# Substitutions in a nanobody designed against a Capnocytophaga Fic family protein

The target was a Fic family protein from Capnocytophaga, possibly a single domain of it.

Target sequence: QGVENSRSKTQGVKRQGVKRQGVEKARSNKKEKIIERIIAFCQEPHTLQEIAQELGFSDRYKMKRKYINPLLGDVLQMTSVESKNAPTQKYVVISK

Starting nanobody, numbered sequentially along the chain: QVQLVESGGGLVQAGGSLRLSCAASGSTFRVPGMGWYRQAPGKQRDFLAVIGSDGKTYYADSVKGRFTISRDNAKNTAYLQMNSLKVEDTAVYYCAAVFPPRSLRRYWGQGTQVTVSS

Co-folded model of the target and the binder:
Amino acid sequence: QGVENSRSKTQGVKRQGVKRQGVEKARSNKKEKIIERIIAFCQEPHTLQEIAQELGFSDRYKMKRKYINPLLGDVLQMTSVESKNAPTQKYVVISK
Amino acid sequence: QVQLVESGGGLVQAGGSLRLSCAASGSTFRVPGMGWYRQAPGKQRDFLAVIGSDGKTYYADSVKGRFTISRDNAKNTAYLQMNSLKVEDTAVYYCAAVFPPRSLRRYWGQGTQVTVSS
């Protein structure tokens, strides 16, 4: 079996062992910090554009998929039932 | 589990000031986001101010410029400095803590009464 032919796999295992622990911890901390800011900002209703601008994201729909959608139903709610993707749709933390 | 204790409420004349404190206790590795809310009798609990673990603050328009939220991370305590108080500010004031994403639950204190007399 060619360990040399699987160099990214062999290098990945060695580097992945150390790198993955550090990368996973760093990514977890970053995601947690972004979510905290969303919760803080959305104590009052805001649109995706406003949230993206406040947090410094250039692609509000990518931000929505990655950070907003997982919070819907438990932490955040939409203020309108009309259109989920309307630019006027706002998001607010669930009270109580 | 987290416990929150509000203090600093009381009776104050309109135009006066009060400083509320919210001490958070319990086992936590991270300093949570902390916020202040109030509820007058027969009304919904209103958001006032929040401060994140990174120190970023947001305020409700109704109190912006009069109320200031701050925190002392060493004491795990949040403060609400309330200036230029009005009779309309009379309410029970609650603090809340928001833990990092794993909990996603908001924890509430028992509240402290603020009464503003004219």
């Amino acid at each position: 079996q060619g360990v040399e032919n699987s160099r990214s796999k062999t290098q990945g295992v060695k580097r992945q062992g150390v790198k993955r622990q550090g990368v996973e911890k760093a990514r977890s901390n970053k995601k947690e910090k972004i979510i905290e800011r969303i919760i803080a900002f959305c104590q009052e209703p805001h649109t995706l554009q406003e949230i993206a601008q406040e947090l410094g994201f250039s692609d509000r729909y990518k931000m929505k998929r990655k950070y907003i959608n997982p919070l819907l139903g438990d932490v955040l709610q939409m203020t309108s039932v009309e259109s989920k993707n309307a630019p006027t749709q706002k998001y607010v933390v669930i009270s109580k | 589990q987290v416990q929150l204790v509000e203090s600093g409420g009381g009776l104050v004349q309109a135009g006066g000031s009060l400083r509320l404190s919210c001490a958070a206790s319990g086992s936590t590795f991270r300093v949570p986001g902390m916020g202040w809310y109030r509820q007058a009798p027969g009304k919904q609990r209103d958001f006032l101010a929040v401060i994140g673990s990174d120190g970023k603050t947001y305020y409700a328009d109704s109190v912006k410029g009069r109320f200031t939220i701050s925190r002392d991370n060493a004491k795990n305590t949040a403060y609400l400095q309330m200036n230029s108080l009005k009779v309309e500010d009379t309410a029970v004031y609650y603090c809340a803590a928001v833990f990092p994403p794993r909990s996603l639950r908001r924890y509430w204190g028992q509240g402290t009464q603020v009464t503003v007399s004219s």

All structures and binding effects here were computed, and none was measured experimentally.

## 1. K56N and Y59H

In the nanobody's CDR2, K56 formed a salt bridge with target E54 but sat near the like-charged R37, while Y59 grazed target E44. Against the starting design, the first template, this candidate was predicted to bind far more weakly and was dropped. No reliable pose emerged, so losing the salt bridge was only a possible cause.

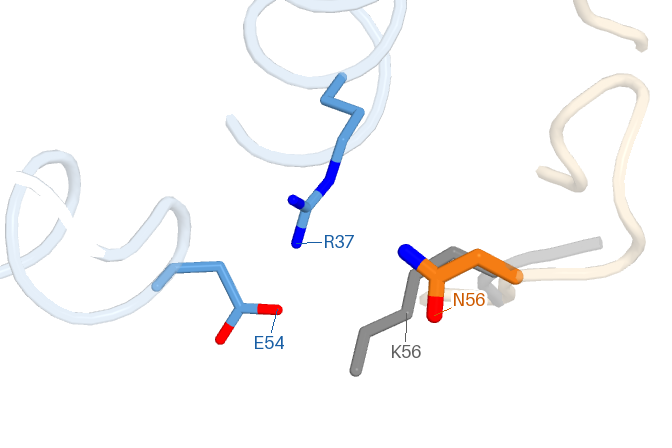
K56N laid onto the earlier pose near target R37 and E54, with the old side chain gray, the new one orange and target residues blue. The close-ups each come from a single predicted structure, whose polar contacts are dashed; the discussion ignores those that don't recur across predictions.

## 2. R30K and P101Y

R30 in CDR1 made a salt bridge with target E32, and P101 in CDR3 rested on target I35. Given these substitutions, the binder was expected to bind about as well, so the template stayed. K30 made no lasting contact, but Y101 packed against target E32 and binder P100 against target E36. Gains and losses may have cancelled.

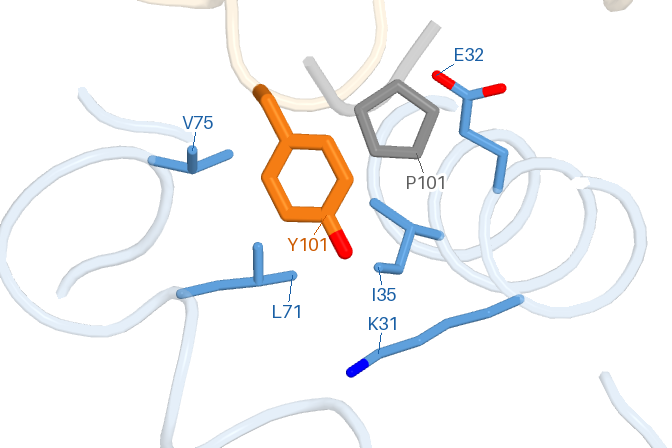
P101Y with target K31, E32, I35, L71 and V75.

## 3. Y58M and R102K

Y58 in CDR2 lay against target A40, F41 and E54 and hydrogen-bonded to E54. R102 in CDR3 had no stable contact. Carrying both substitutions, the binder was modelled as attaching far less firmly and was discarded. Its pose was uncertain, but Y58M was the likelier culprit, since methionine lacks both the ring and the hydroxyl.

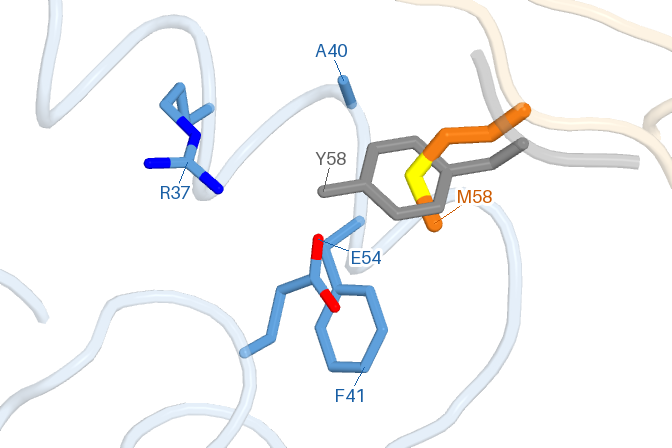
Y58M with target R37, A40, F41 and E54.

## 4. D54S and L104I

Binder D54 in CDR2 only brushed target R37, as L104 in CDR3 did target V75. Predicted binding was weaker, and the template was kept. S54 grazed target E36, I104 packed against target D74 and V75, and binder K56 no longer crowded R37. These mostly favorable-looking changes did not explain the decline.

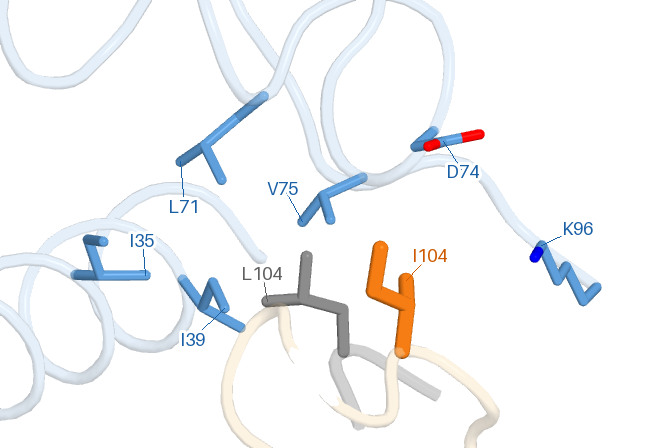
L104I with target I35, I39, L71, D74, V75 and K96.

## 5. P32L and G52L

Neither P32 in CDR1 nor G52 in CDR2 touched the target consistently. With leucine at both, the binder was expected to bind better, and it became the template.

L52 settled against E36, R37 and A40 on a target helix, while L32 just reached E36. Binder S53 lost its hydrogen bond to E36. Leucine probably filled space that glycine had left empty, covering the alanine and the nonpolar stems of the charged residues, though neither substitution was tested alone.

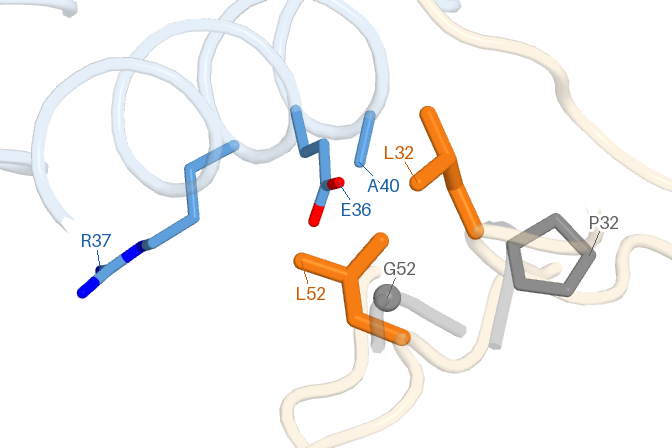
G52L and P32L with target E36, R37 and A40.

## 6. K56N and P101R

Binder K56 still paired with target E54 beside R37, and P101 now had no regular contact. This candidate was computed to attach less firmly and was not kept. N56 and R101 only skimmed target R37 and E32, respectively. The salt bridge disappeared, as did a hydrogen bond the template had between binder Y58 and target R37, and either loss could have mattered.

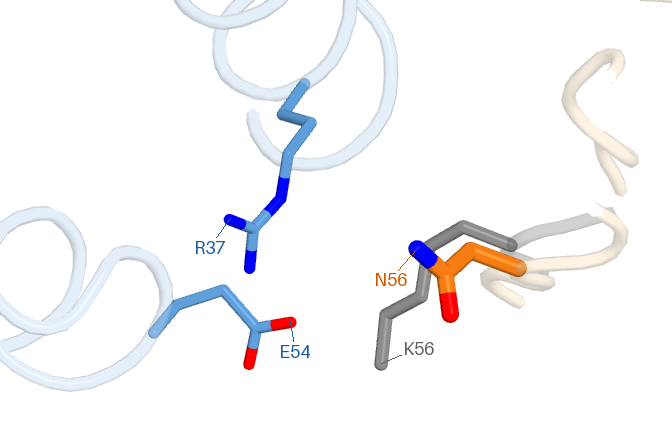
K56N with target R37 and E54.

## 7. Y58Q and R106S

Binder Y58 hydrogen-bonded to target R37 and E54 and packed against A40, F41 and E54. R106 in CDR3 lightly touched target Q43 and V93. Relative to the template, predicted binding was far weaker, so neither substitution stayed.

The pose moved, and Q58 retained only target A40. S106 reached target V75 and the D74 backbone, and binder S53 regained its bond to E36, but the salt bridge from binder K56 broke. The new contacts apparently could not replace the tyrosine's.

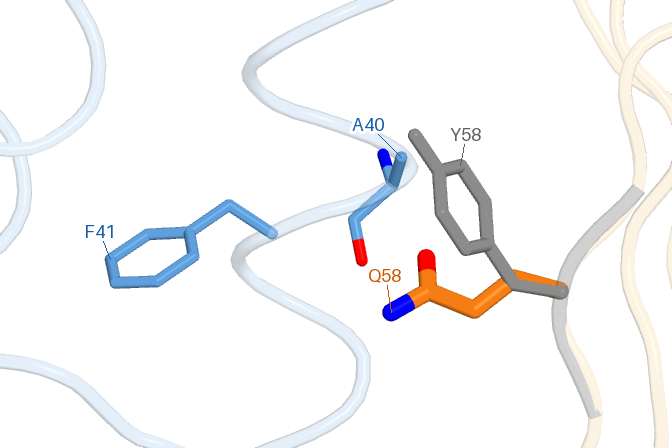
Y58Q with target A40 and F41, the old binder laid onto the new pose.

## 8. G33L and Y59G

G33 in CDR1 had no persistent contact, and binder Y59 was at the fringe of target E44. Given this pair, the binder was predicted to bind better, making it the new template.

In a shifted pose, L33 packed against target E36, I39 and A40, and binder S53 hydrogen-bonded to E36, including through its backbone. G59 remained marginal. Leucine in place of glycine plausibly covered more nonpolar surface on the helix, although Y59G may have helped the binder settle.

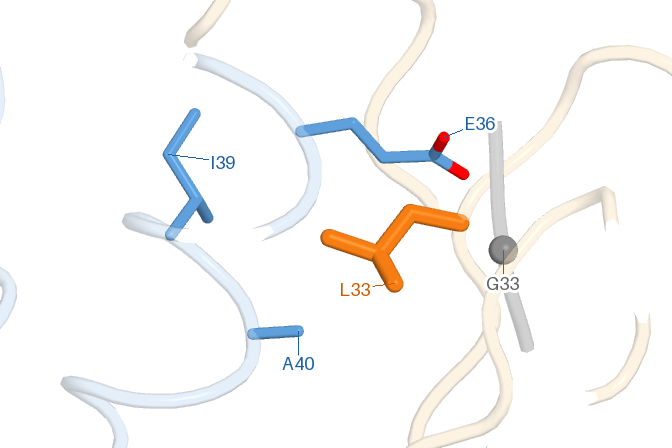
G33L with target E36, I39 and A40.

## 9. Y58G and P101G

Binder Y58 still engaged target R37, A40, F41 and E54, while P101 now leaned on target E32. Carrying these glycines, the binder was expected to attach far less firmly, and the template stood.

Neither glycine held a contact, and the pose shifted. Binder W108 reached target S95, but L52 left target A40 and framework F47 left target E44. Removing the ring probably unseated its neighbors, and the glycines may also have loosened the loops.

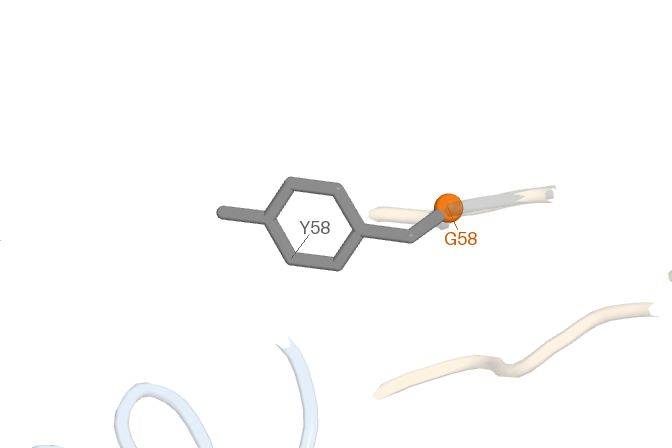
Y58G, with the old binder laid onto the new pose and no target residue close enough to draw.

## 10. V50L and K56Y

V50 in CDR2 sat against target A40 and Q43. Binder K56 lay along target R37 and kept its salt bridge to E54. This candidate's computed binding was far weaker than the template's, and it was set aside.

L50 touched the same residues as valine, and Y56 packed on R37 and hydrogen-bonded to E54. However, the pose moved: binder L33 lost target I39, S53 its backbone bond to E36, and Y58 its bond to R37. The extra bulk may have pushed the binder out of register.

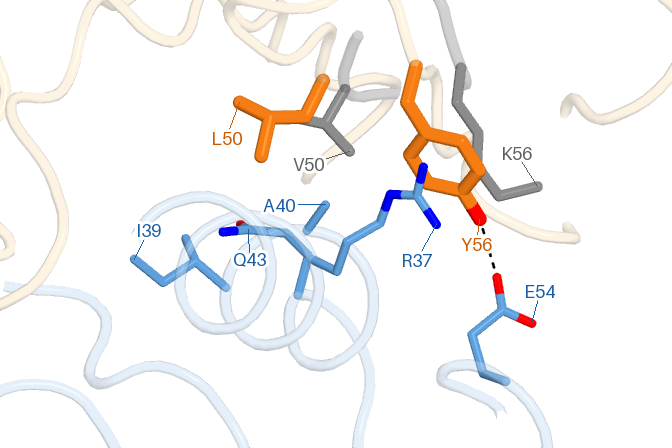
K56Y and V50L with target R37, I39, A40, Q43 and E54.

## 11. K56S and P101R

Binder K56 was again attracted to target E54 while pressed against the positive R37, and P101 touched target E32. With these substitutions, the binder was predicted to bind better and took over as the template.

Neither new residue made a lasting contact. Serine may have relieved repulsion and crowding near R37 while leaving the bond from binder Y58 intact, unlike the asparagine and tyrosine candidates. Candidate 6 also carried P101R, but on a different template, so the comparison could not isolate K56S.

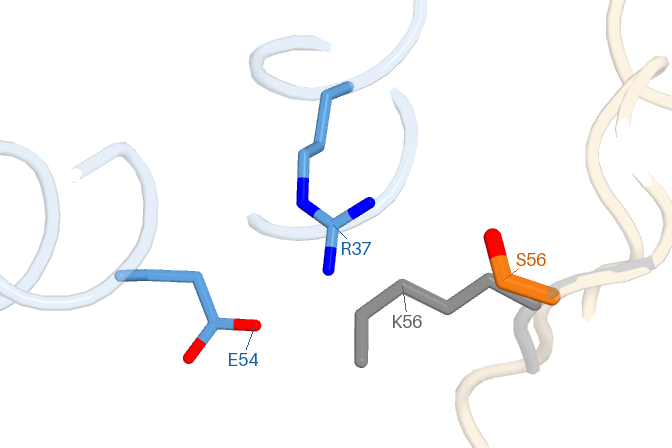
K56S with target R37 and E54.

## 12. L52F and G59Y

Binder L52 nestled against target E36, R37 and A40, and G59, here reverted to tyrosine, barely reached target E44. The candidate was modelled as attaching far less firmly and was rejected. It yielded no dependable pose. Tyrosine 59 had been tolerated in earlier templates, which suggested that phenylalanine was too bulky at 52.

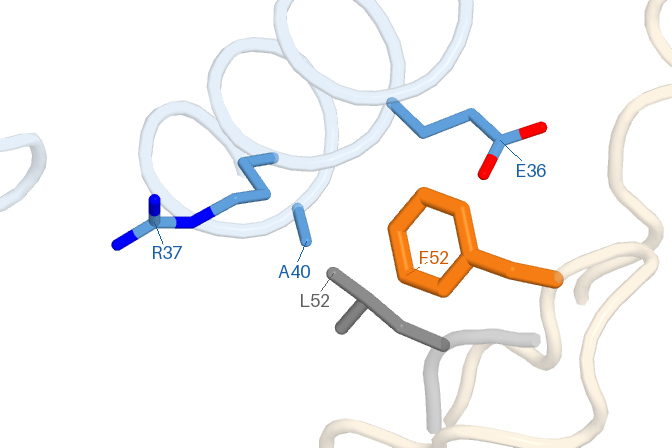
L52F with target E36, R37 and A40.

## 13. Y58Q and R106T

Binder Y58 retained its contacts with target R37, A40, F41 and E54. R106 by now hydrogen-bonded to target Q43 and the I94 backbone and lay against V93. Compared with the template, predicted binding was far weaker, and nothing was carried forward.

Q58 kept A40, F41 and the bond to E54 but lost R37. T106 made no steady contact, and binder R105 lost its salt bridge and hydrogen bond to target D74. Threonine was probably too short to hold CDR3 in place, compounding the loss of the ring.

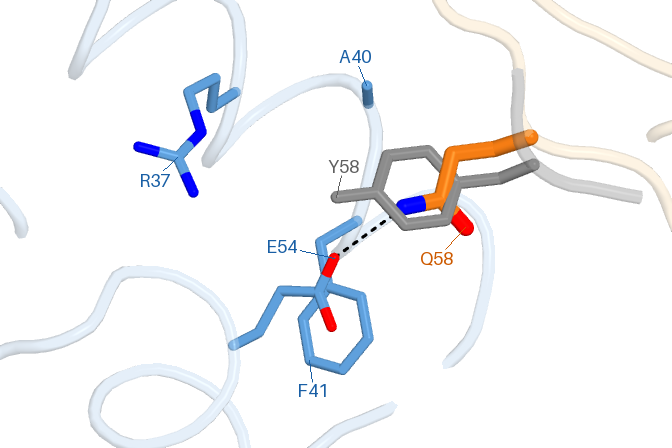
Y58Q with target R37, A40, F41 and E54.

## 14. R30K and Y58D

Binder R30 was paired with target E32, and Y58 spanned target R37, A40, F41 and E54. Given both substitutions, the binder was expected to bind far worse, leaving the template unchanged.

K30 again lost the salt bridge, and D58 only grazed A40. Binder L104 gained target L71, but Y37, F47 and L52 lost packing against target Q43, E44 and A40, respectively. A short, negative side chain was probably ill suited to a nonpolar patch beside E54.

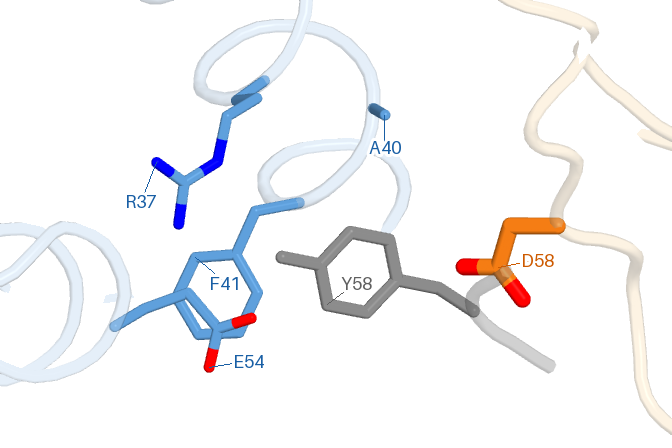
Y58D with target R37, A40, F41 and E54.

## 15. R30K and L52F

The residues replaced were binder R30, the partner of target E32, and L52, which covered target E36, R37 and A40. Carrying this pair, the binder was predicted to attach far less firmly and was not adopted. No convincing pose was found. R30K had been part of a neutral candidate, whereas both L52F candidates had lost a clear pose, again implicating the ring's size.

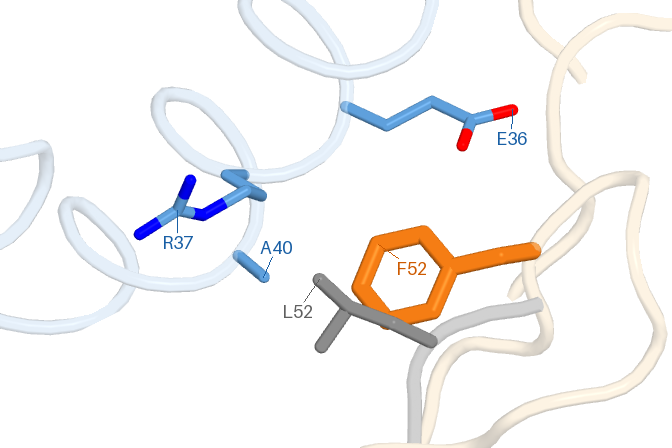
L52F with target E36, R37 and A40.

## 16. L104I and R106F

Binder L104 now packed against target I35 and I39, while R106 held target Q43, V93 and the I94 backbone. Computed binding was far weaker than for the template, which was retained.

I104 touched target I35 and L71, and F106 packed against I39, V75 and V93, but phenylalanine could not make arginine's hydrogen bonds. Binder V98 gained target I39, while L33, F47 and L52 lost packing on target E36, E44 and A40, respectively. More hydrophobic contact in CDR3 seemingly came at the expense of fit elsewhere.

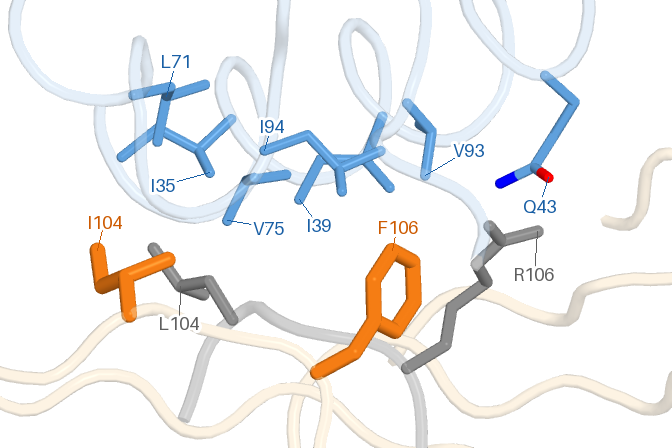
R106F and L104I with target I35, I39, Q43, L71, V75, V93 and I94.

## 17. S53N and Y58L

S53 in CDR2 hydrogen-bonded to target K33 and E36, and binder Y58 to target R37 and E54. With these substitutions, the binder was expected to bind worse, and the template stayed.

N53 kept only its backbone bond to E36, and binder L33 lost its own. L58 still covered target A40 and F41 but could form neither of tyrosine's bonds. That preserved nonpolar packing may explain why the decline was milder than with other replacements at 58.

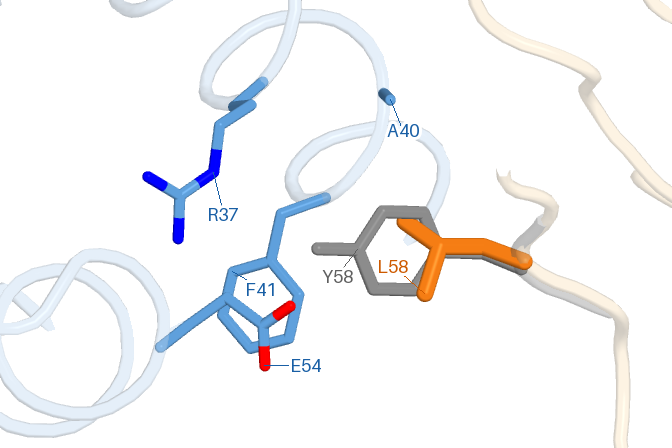
Y58L with target R37, A40, F41 and E54.

## The best design and what the target wants

Candidate 11 was the best overall, carrying P32L, G33L, G52L, K56S, Y59G and P101R. It was predicted to bind far better than the starting nanobody, with a confidently modelled interface.

Final sequence: QVQLVESGGGLVQAGGSLRLSCAASGSTFRVLLMGWYRQAPGKQRDFLAVILSDGSTYGADSVKGRFTISRDNAKNTAYLQMNSLKVEDTAVYYCAAVFPRRSLRRYWGQGTQVTVSS

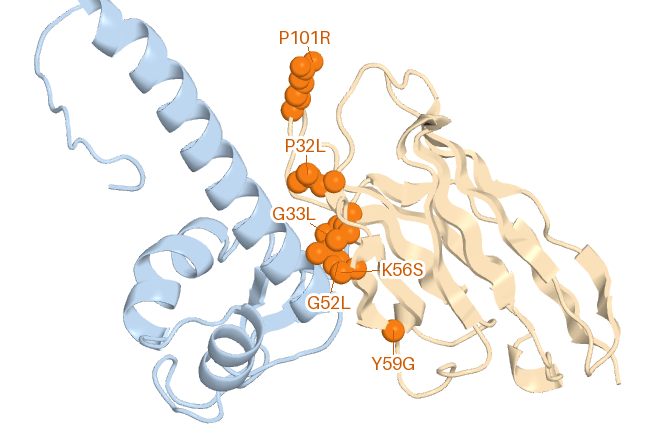
The final complex, with the target pale blue, the binder pale orange and side chains that differ from the start as orange spheres.

The predictions favored close aliphatic packing along the target helix around E36, I39 and A40, supplied by binder L33 and L52, with L32 alongside and L104 against target I35 and I39. Binder V50 and framework Y37 and F47 extended the interface to target Q43 and E44. Tyrosine was preferred at binder position 58, where it both covered target A40 and F41 and hydrogen-bonded to R37 and E54. Every candidate replacing it was predicted to bind worse, though each carried a second substitution.

Around this core, the models favored polar anchors: binder S53 for target K33 and E36, R105 for target D74, and R106 for target Q43 and the I94 backbone. Binder R30 reached target E32 where lysine did not, although that bridge seemed less critical. At binder position 56, a small serine appeared preferable to a positive charge beside target R37.

The predictions argued against phenylalanine at binder position 52, added bulk at 50 and 56 together, and giving up Y58 or R106, even for residues that made new contacts.